Biochemist: The target is the SCP domain-containing protein of Hydrogenophaga crassostreae: MQQINAARASGRTCGSAPRPATTPLVWNANLQVAAARHSTDMAKNNFFDHTGSDGSTLGVRATAAGYIWRGIGENIAAGQSSVTSVMNGWLASPGHCNNIMESSFNDVALACVSQPGTKYGKYWTMELGRR

The starting antibody Fv, numbered sequentially along each chain, is: VH: DVQLQESGPSLVKPSQTLSLTCSVTGDSVSSGYWSWIRKFPGNRLEYMGYVYLRGKTKYNPSLKSRISITRDTSKNQYYLDLNSVTTEDTATYYCANTNNGYWGQGTLVTVSA VL: DIVLTQSPATLSVTPGNSVSLSCRASQSVDELLHWYQQKSHESPRLLIKYASELQSGIPSRFSGSGSGTDFTLSINSVETEDFGMYFCQQSTPESDTFGGGTKLEIK

The predicted pose of the binder on its target:
Amino acid sequence: MQQINAARASGRTCGSAPRPATTPLVWNANLQVAAARHSTDMAKNNFFDHTGSDGSTLGVRATAAGYIWRGIGENIAAGQSSVTSVMNGWLASPGHCNNIMESSFNDVALACVSQPGTKYGKYWTMELGRR
Amino acid sequence: DVQLQESGPSLVKPSQTLSLTCSVTGDSVSSGYWSWIRKFPGNRLEYMGYVYLRGKTKYNPSLKSRISITRDTSKNQYYLDLNSVTTEDTATYYCANTNNGYWGQGTLVTVSA
Amino acid sequence: DIVLTQSPATLSVTPGNSVSLSCRASQSVDELLHWYQQKSHESPRLLIKYASELQSGIPSRFSGSGSGTDFTLSINSVETEDFGMYFCQQSTPESDTFGGGTKLEIK
């Protein structure tokens, strides 16, 4: 949470696209359910994709978790052992960086699930939303 | 008791397509990561790519324009096609599920006129 | 791309002595670094997964350590069956790559 809002508090460049500083996000319990579901799905079923093992999209998962949204975004990562490591990777990636810096989002949640025996061992999901 | 077995030609001419089959027993190719890896003369290993969930693939960028990995879940097999081969593609080819440590015995493919 | 540099290229050792083999990544791979042994005319054999997880059936004289960019495979009291090639491999979502290998040979 703190690192996400620290990243948004100052302007930065996502790839070649400048992004001005923007407002802090608020942690959302319904988005947390959606994030935890997707990280659990990737870990349990040993895959890495925005589409769930049941074919669900990020919007479907957010709605099923009770989040009423007008906009939704998702960042996923796998293998990183700390929040600092995963945030560094996302901010270095233009598409993920753009999601983090998107001024229209109000809400956020982050989940990590560990599963020994899978390809990547740890699975991270960030859900961002606008109500 | 998972076993992987490569099959296909041992000799391919330059500019042709190298096609290999991996037959899998004891596990299903419909889930998990199923890869092709090759070992060049001089003991250098190269990870070529894999097929996984719903037939999605990921390829080594150096091979991207020439490689195709596909699978047939009804036969429990997956396949390598490498187009436009040159003598530099001479190697021992392995099919593998590296996450679980499963490897085929390897098959030497020589690319020669 | 993520380059794995193994050193030394060749390591000569008398059976009974202990050795360490190095693998260095060009960028962090966290713990997603694995070790293989390959003897002549055999397929690679997975020894260590996730930098330090010893695989079932592998002798306890093998161990792995490290995280991020700097990794070590240690063999305590080398036996004659241990001679051969050793490769590190990383498996991040960005790519899968192998190191150049270390040949372990009898002194």

Structural biologist: All structures here are computed, so every effect on binding is a prediction, not a measurement.

Biochemist: What happens with HC p.Tyr33Asp and LC p.Pro93Val?

Structural biologist: Predicted binding is weaker, so the starting design remains the template. HC Tyr33 packs against the target's Asn46 and Lys119; aspartate trades that for a salt bridge to Lys119. LC Val93 keeps proline's partners, target Phe48, Ala78 and Tyr120. Lost ring packing may be responsible, but the changes aren't separated.

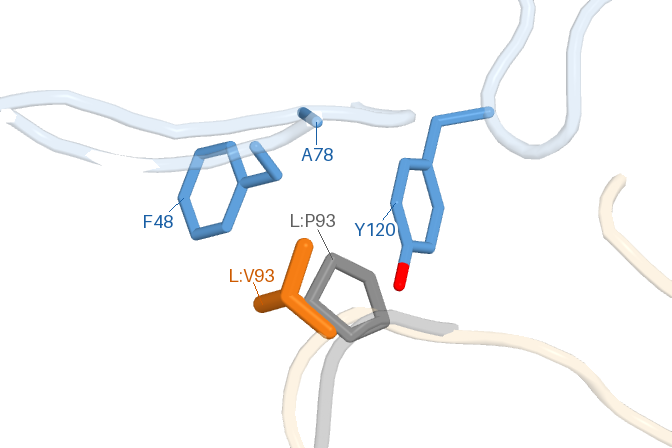
LC p.Pro93Val beside target Phe48, Ala78 and Tyr120, with the old side chain gray, the new orange and the target blue. In every panel, a dashed line is a polar contact in that particular model; only those that persist from model to model count as bonds in the text.

Biochemist: And HC p.Leu53Phe, in CDR-H2?

Structural biologist: The modelled interaction gets stronger, making this the template. Leucine packs only against target Phe47, while phenylalanine also reaches Asp49, Thr51 and Ser53. The broad ring probably covers this loop better.

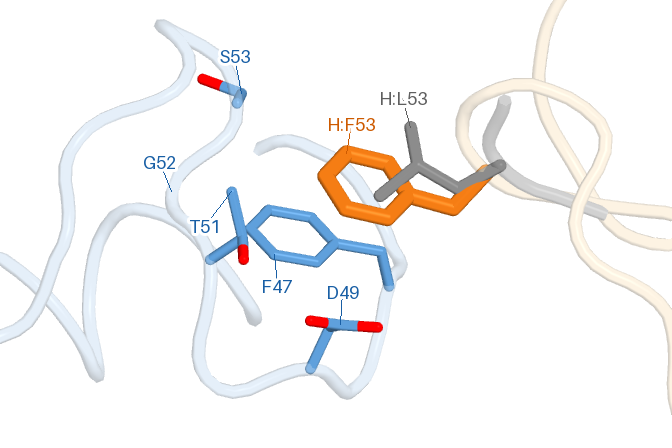
HC p.Leu53Phe with target Phe47, Asp49, Thr51, Gly52 and Ser53.

Biochemist: What about LC p.Ser91Tyr with LC p.Asp96Glu, in CDR-L3?

Structural biologist: The pair is predicted to boost binding, and both carry forward. LC Ser91 only grazes target Lys119 and Tyr120, whereas tyrosine packs against both. LC Glu96 preserves the salt bridge to Lys119. The added packing is a plausible cause, though the longer acid could contribute.

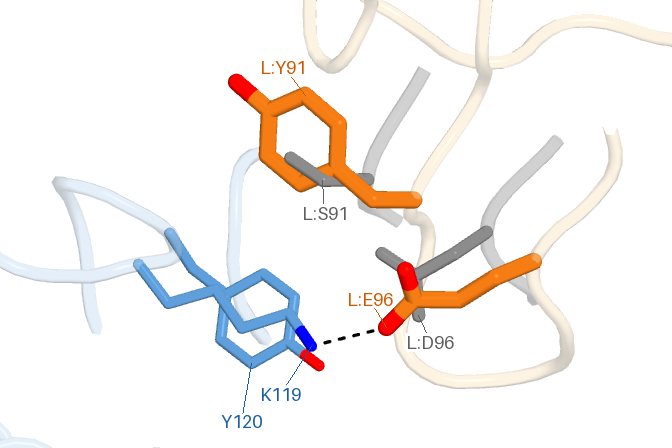
LC p.Ser91Tyr and LC p.Asp96Glu with target Lys119 and Tyr120.

Biochemist: How do LC p.Glu31Lys and LC p.Thr92Leu fare?

Structural biologist: Predicted binding is stronger, and both join the template. Each position makes only glancing contact before and after, so direct contacts explain little. Elsewhere, LC Asp30 and HC Arg54 gain hydrogen bonds to the backbone of target Ser81 and Ser53, respectively, and HC Phe53 exchanges target Asp49 for Asn45. The benefit may be indirect.

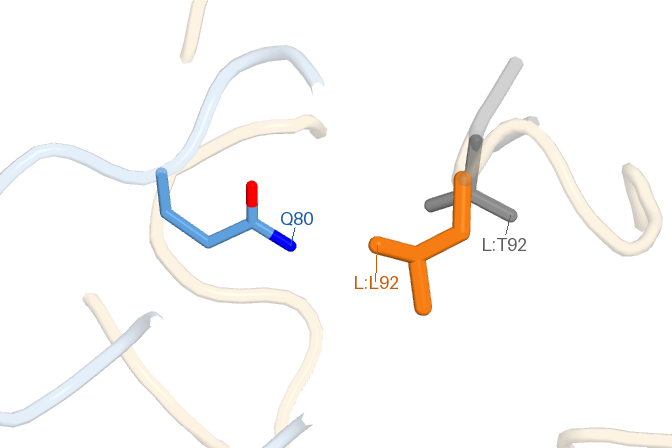
LC p.Thr92Leu near target Gln80.

Biochemist: What follows from LC p.Asp30Asn with LC p.Tyr91Asn?

Structural biologist: The modelled interaction gets much weaker, so the template stays. LC Asn30 keeps aspartate's hydrogen bond to target Ser85 but loses those to Ser81. LC Asn91 merely brushes target Tyr120, where tyrosine packs, and the pose shifts. Either loss could matter.

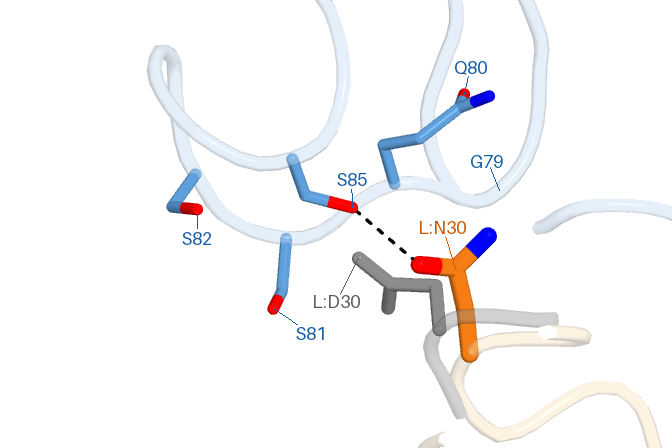
LC p.Asp30Asn with target Gly79, Gln80, Ser81, Ser82 and Ser85.

Biochemist: And HC p.Phe53Val with LC p.Tyr91Arg?

Structural biologist: They are predicted to diminish binding sharply, and neither is kept. Valine retains target Phe47 but loses Asn45 and Ser53. Arginine replaces packing on target Tyr120 with a positive charge near Lys119. Reduced coverage and repulsion probably both hurt.

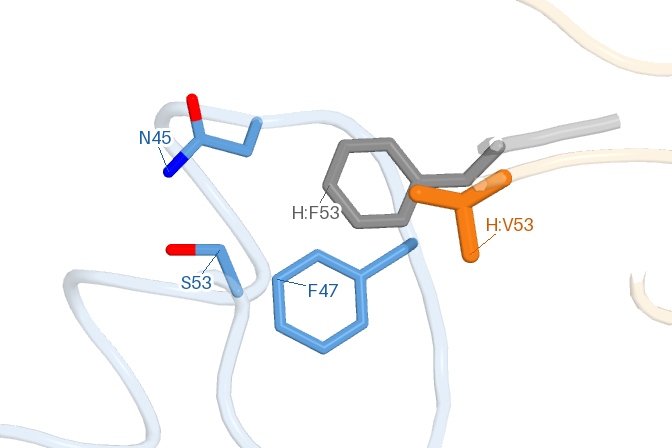
HC p.Phe53Val with target Asn45, Phe47 and Ser53.

Biochemist: What about LC p.Lys31Ala and LC p.Leu32Tyr, in CDR-L1?

Structural biologist: Predicted binding is far weaker, leaving the template unchanged. Alanine loses lysine's light touch on target Ser81. Tyrosine extends leucine's packing from target Gly79 to Tyr120 and hydrogen-bonds to both backbones. However, LC Asp30 loses its packing on target Gln80 and its bond to the Ser81 backbone, so the ring may unsettle its neighbour.

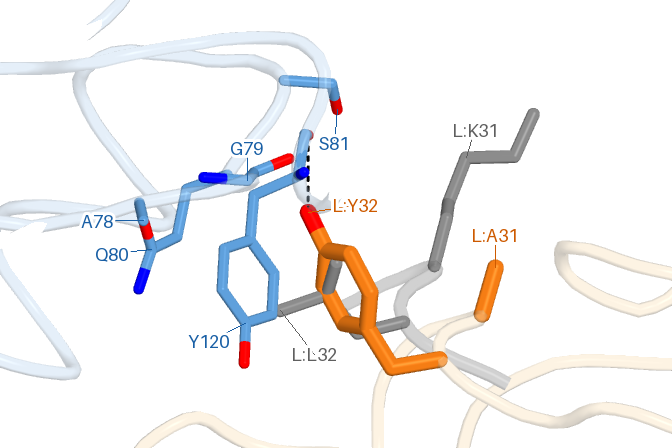
LC p.Leu32Tyr and LC p.Lys31Ala with target Ala78, Gly79, Gln80, Ser81 and Tyr120.

Biochemist: And LC p.Leu32Ile alone?

Structural biologist: Predicted binding is about the same, so leucine stays. Isoleucine keeps target Gly79 and adds Tyr120, which also gains a hydrogen bond from the LC Tyr91 backbone. A similarly sized aliphatic residue seems tolerated, though the extra contacts bring no clear benefit.

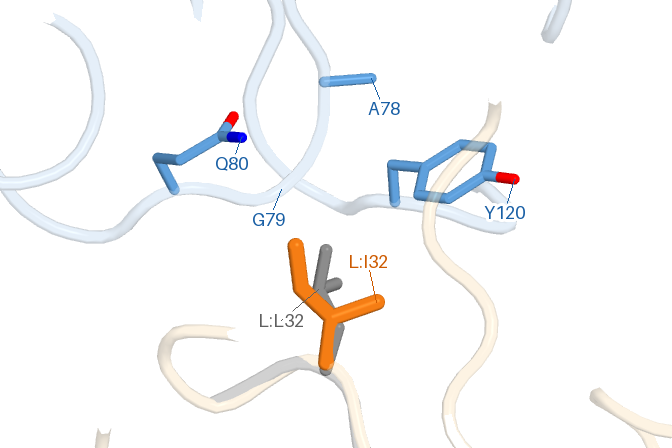
LC p.Leu32Ile with target Ala78, Gly79, Gln80 and Tyr120.

Biochemist: What do HC p.Gly32Ile and HC p.Tyr52Phe do?

Structural biologist: The modelled interaction gets much weaker, and both are dropped. HC Phe52 still packs against target Phe47 but lacks the hydroxyl that bonds to the Phe48 backbone. HC Ile32, like glycine, hardly meets target Asn46. The missing bond is a likely cost, though replacing glycine could also strain CDR-H1.

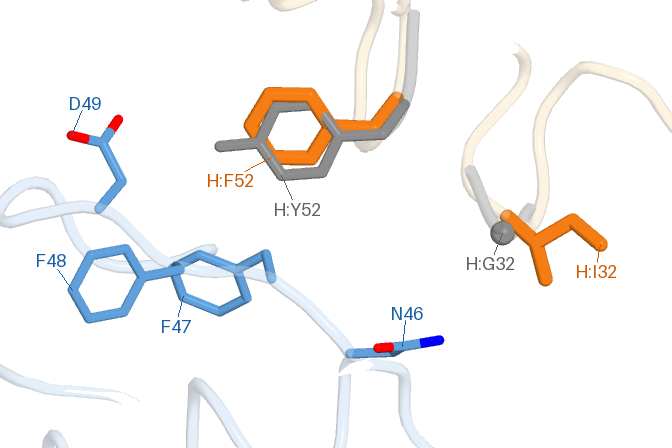
HC p.Tyr52Phe and HC p.Gly32Ile with target Asn46, Phe47, Phe48 and Asp49.

Biochemist: How about HC p.Phe53Leu with HC p.Asn99His?

Structural biologist: This design is predicted to diminish binding greatly, so the template holds. Leucine loses target Asn45, consistent with the earlier preference for phenylalanine. In CDR-H3, histidine keeps asparagine's packing on target Lys119 and bond to the Thr118 backbone, adding a bond to the Gly117 backbone. The contacts don't explain so large a drop.

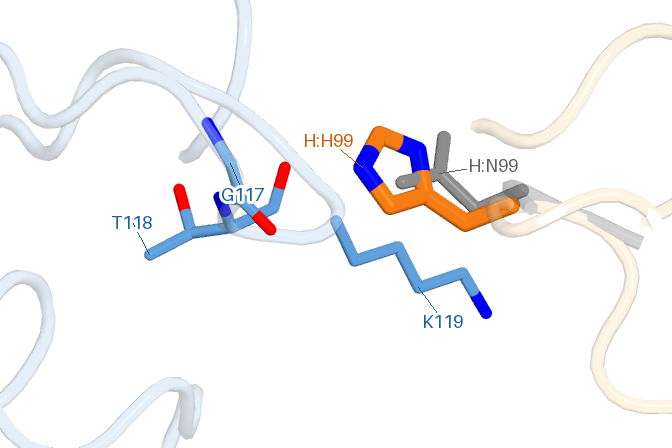
HC p.Asn99His with target Gly117, Thr118 and Lys119.

Biochemist: And LC p.Leu32Tyr with LC p.Tyr50Ile?

Structural biologist: Predicted binding is far weaker, and neither carries forward. Isoleucine loses LC Tyr50's hydrogen bond to the target Gly79 backbone. LC Tyr32 bonds to the backbone of target Gly79 and Gln80, but LC Asp30 loses its bonds to Ser81. Both designs with LC Tyr32 disturb that aspartate, suggesting crowding, although tyrosine never appears as a lone change.

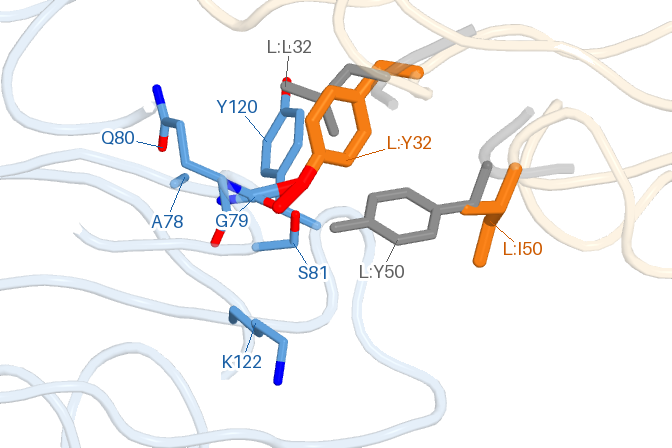
LC p.Leu32Tyr and LC p.Tyr50Ile with target Ala78, Gly79, Gln80, Ser81, Tyr120 and Lys122.

Biochemist: What does HC p.Tyr33Gly do?

Structural biologist: The modelled interaction gets much weaker, so tyrosine stays. Packing against target Asn46 and Lys119 disappears, as does HC Tyr52's bond to the target Phe48 backbone. This single change suggests the ring both grips the target and supports a nearby contact.

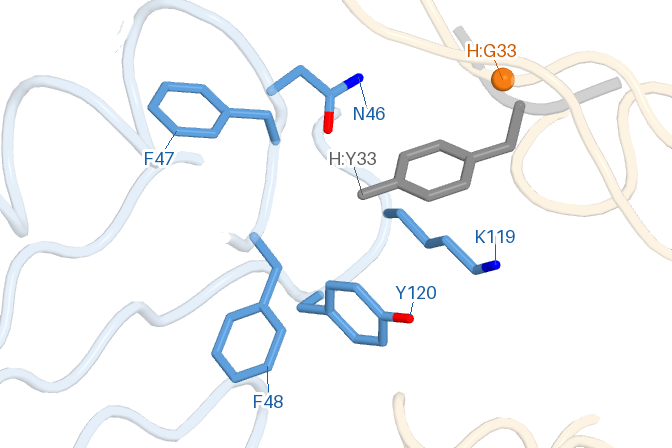
HC p.Tyr33Gly with target Asn46, Phe47, Phe48, Lys119 and Tyr120.

Biochemist: What about HC p.Asn99Gln with LC p.Glu96Trp?

Structural biologist: Predicted binding is far weaker, and the template stands. No reliable binding arrangement emerges, so new contacts can't be described. In the template both positions engage target Lys119, and tryptophan cannot replace glutamate's salt bridge, which is one possible cause.

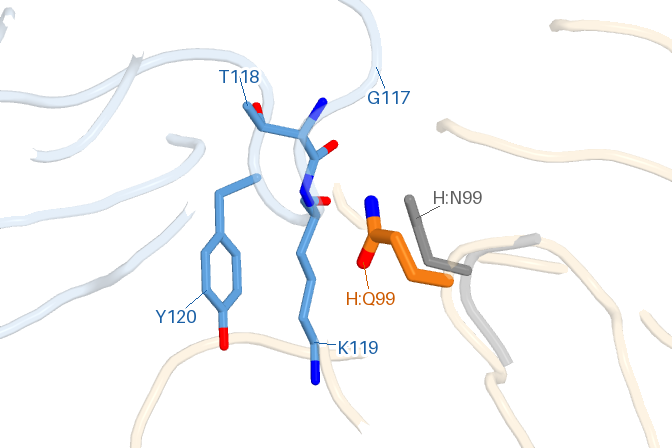
HC p.Asn99Gln, laid onto the template's pose, with target Gly117, Thr118, Lys119 and Tyr120.

Biochemist: And HC p.Arg54Lys?

Structural biologist: The modelled interaction is essentially unchanged, and arginine remains. Both residues hydrogen-bond to the target Ser53 backbone, so either long, basic side chain seems adequate.

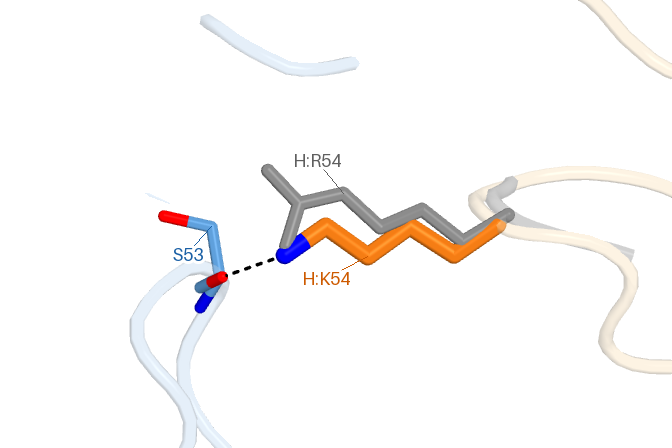
HC p.Arg54Lys with target Ser53.

Biochemist: What comes of HC p.Tyr33Met with HC p.Phe53Tyr?

Structural biologist: Together they are predicted to diminish binding markedly, and neither is adopted. Methionine keeps target Lys119 but exchanges Asn46 for Tyr120. HC Tyr53 gains a bond to the target Ser53 backbone but loses Asn45. HC Tyr52 switches its hydrogen bond from the target Phe48 backbone to Asp49. That loss echoes the glycine design, though either change could be responsible.

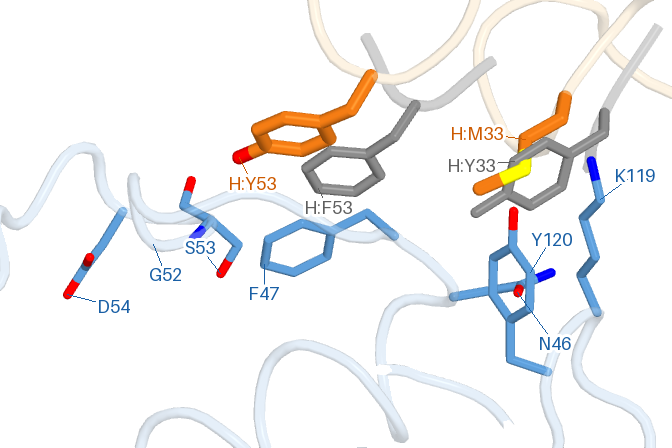
HC p.Phe53Tyr and HC p.Tyr33Met with target Asn46, Phe47, Gly52, Ser53, Asp54, Lys119 and Tyr120.

Biochemist: Which design is best overall?

Structural biologist: The template carrying HC p.Leu53Phe and LC p.Glu31Lys, p.Ser91Tyr, p.Thr92Leu and p.Asp96Glu. Its predicted binding is far stronger than the starting design's, with a confidently modelled interface. Its sequence is: VH: DVQLQESGPSLVKPSQTLSLTCSVTGDSVSSGYWSWIRKFPGNRLEYMGYVYFRGKTKYNPSLKSRISITRDTSKNQYYLDLNSVTTEDTATYYCANTNNGYWGQGTLVTVSA VL: DIVLTQSPATLSVTPGNSVSLSCRASQSVDKLLHWYQQKSHESPRLLIKYASELQSGIPSRFSGSGSGTDFTLSINSVETEDFGMYFCQQYLPESETFGGGTKLEIK

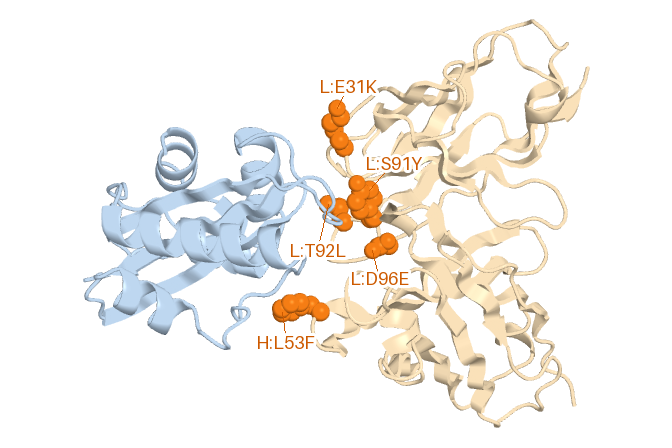
The final complex, with the target pale blue, the binder pale orange and side chains differing from the start as orange spheres.

Biochemist: So what does this target want from a binder?

Structural biologist: The predictions favor aromatic packing, with HC Tyr33 on target Asn46 and Lys119, HC Phe53 around Phe47, and LC Tyr91 beside LC Pro93 on Tyr120. They favor acidic LC Glu96 facing target Lys119, and basic HC Lys56 facing Asp49.

The best design also hydrogen-bonds HC Tyr52, HC Asn99 and LC Tyr50 to the backbone of target Phe48, Thr118 and Gly79, respectively, and LC Asp30 to Ser81 and Ser85. Leucine or isoleucine suits LC position 32, and arginine or lysine suits HC position 54.

With the caveat that most evidence comes from paired changes, the predictions argue against shrinking the aromatic residues, placing positive charge near target Lys119, or adding bulk that gains contacts while costing existing hydrogen bonds.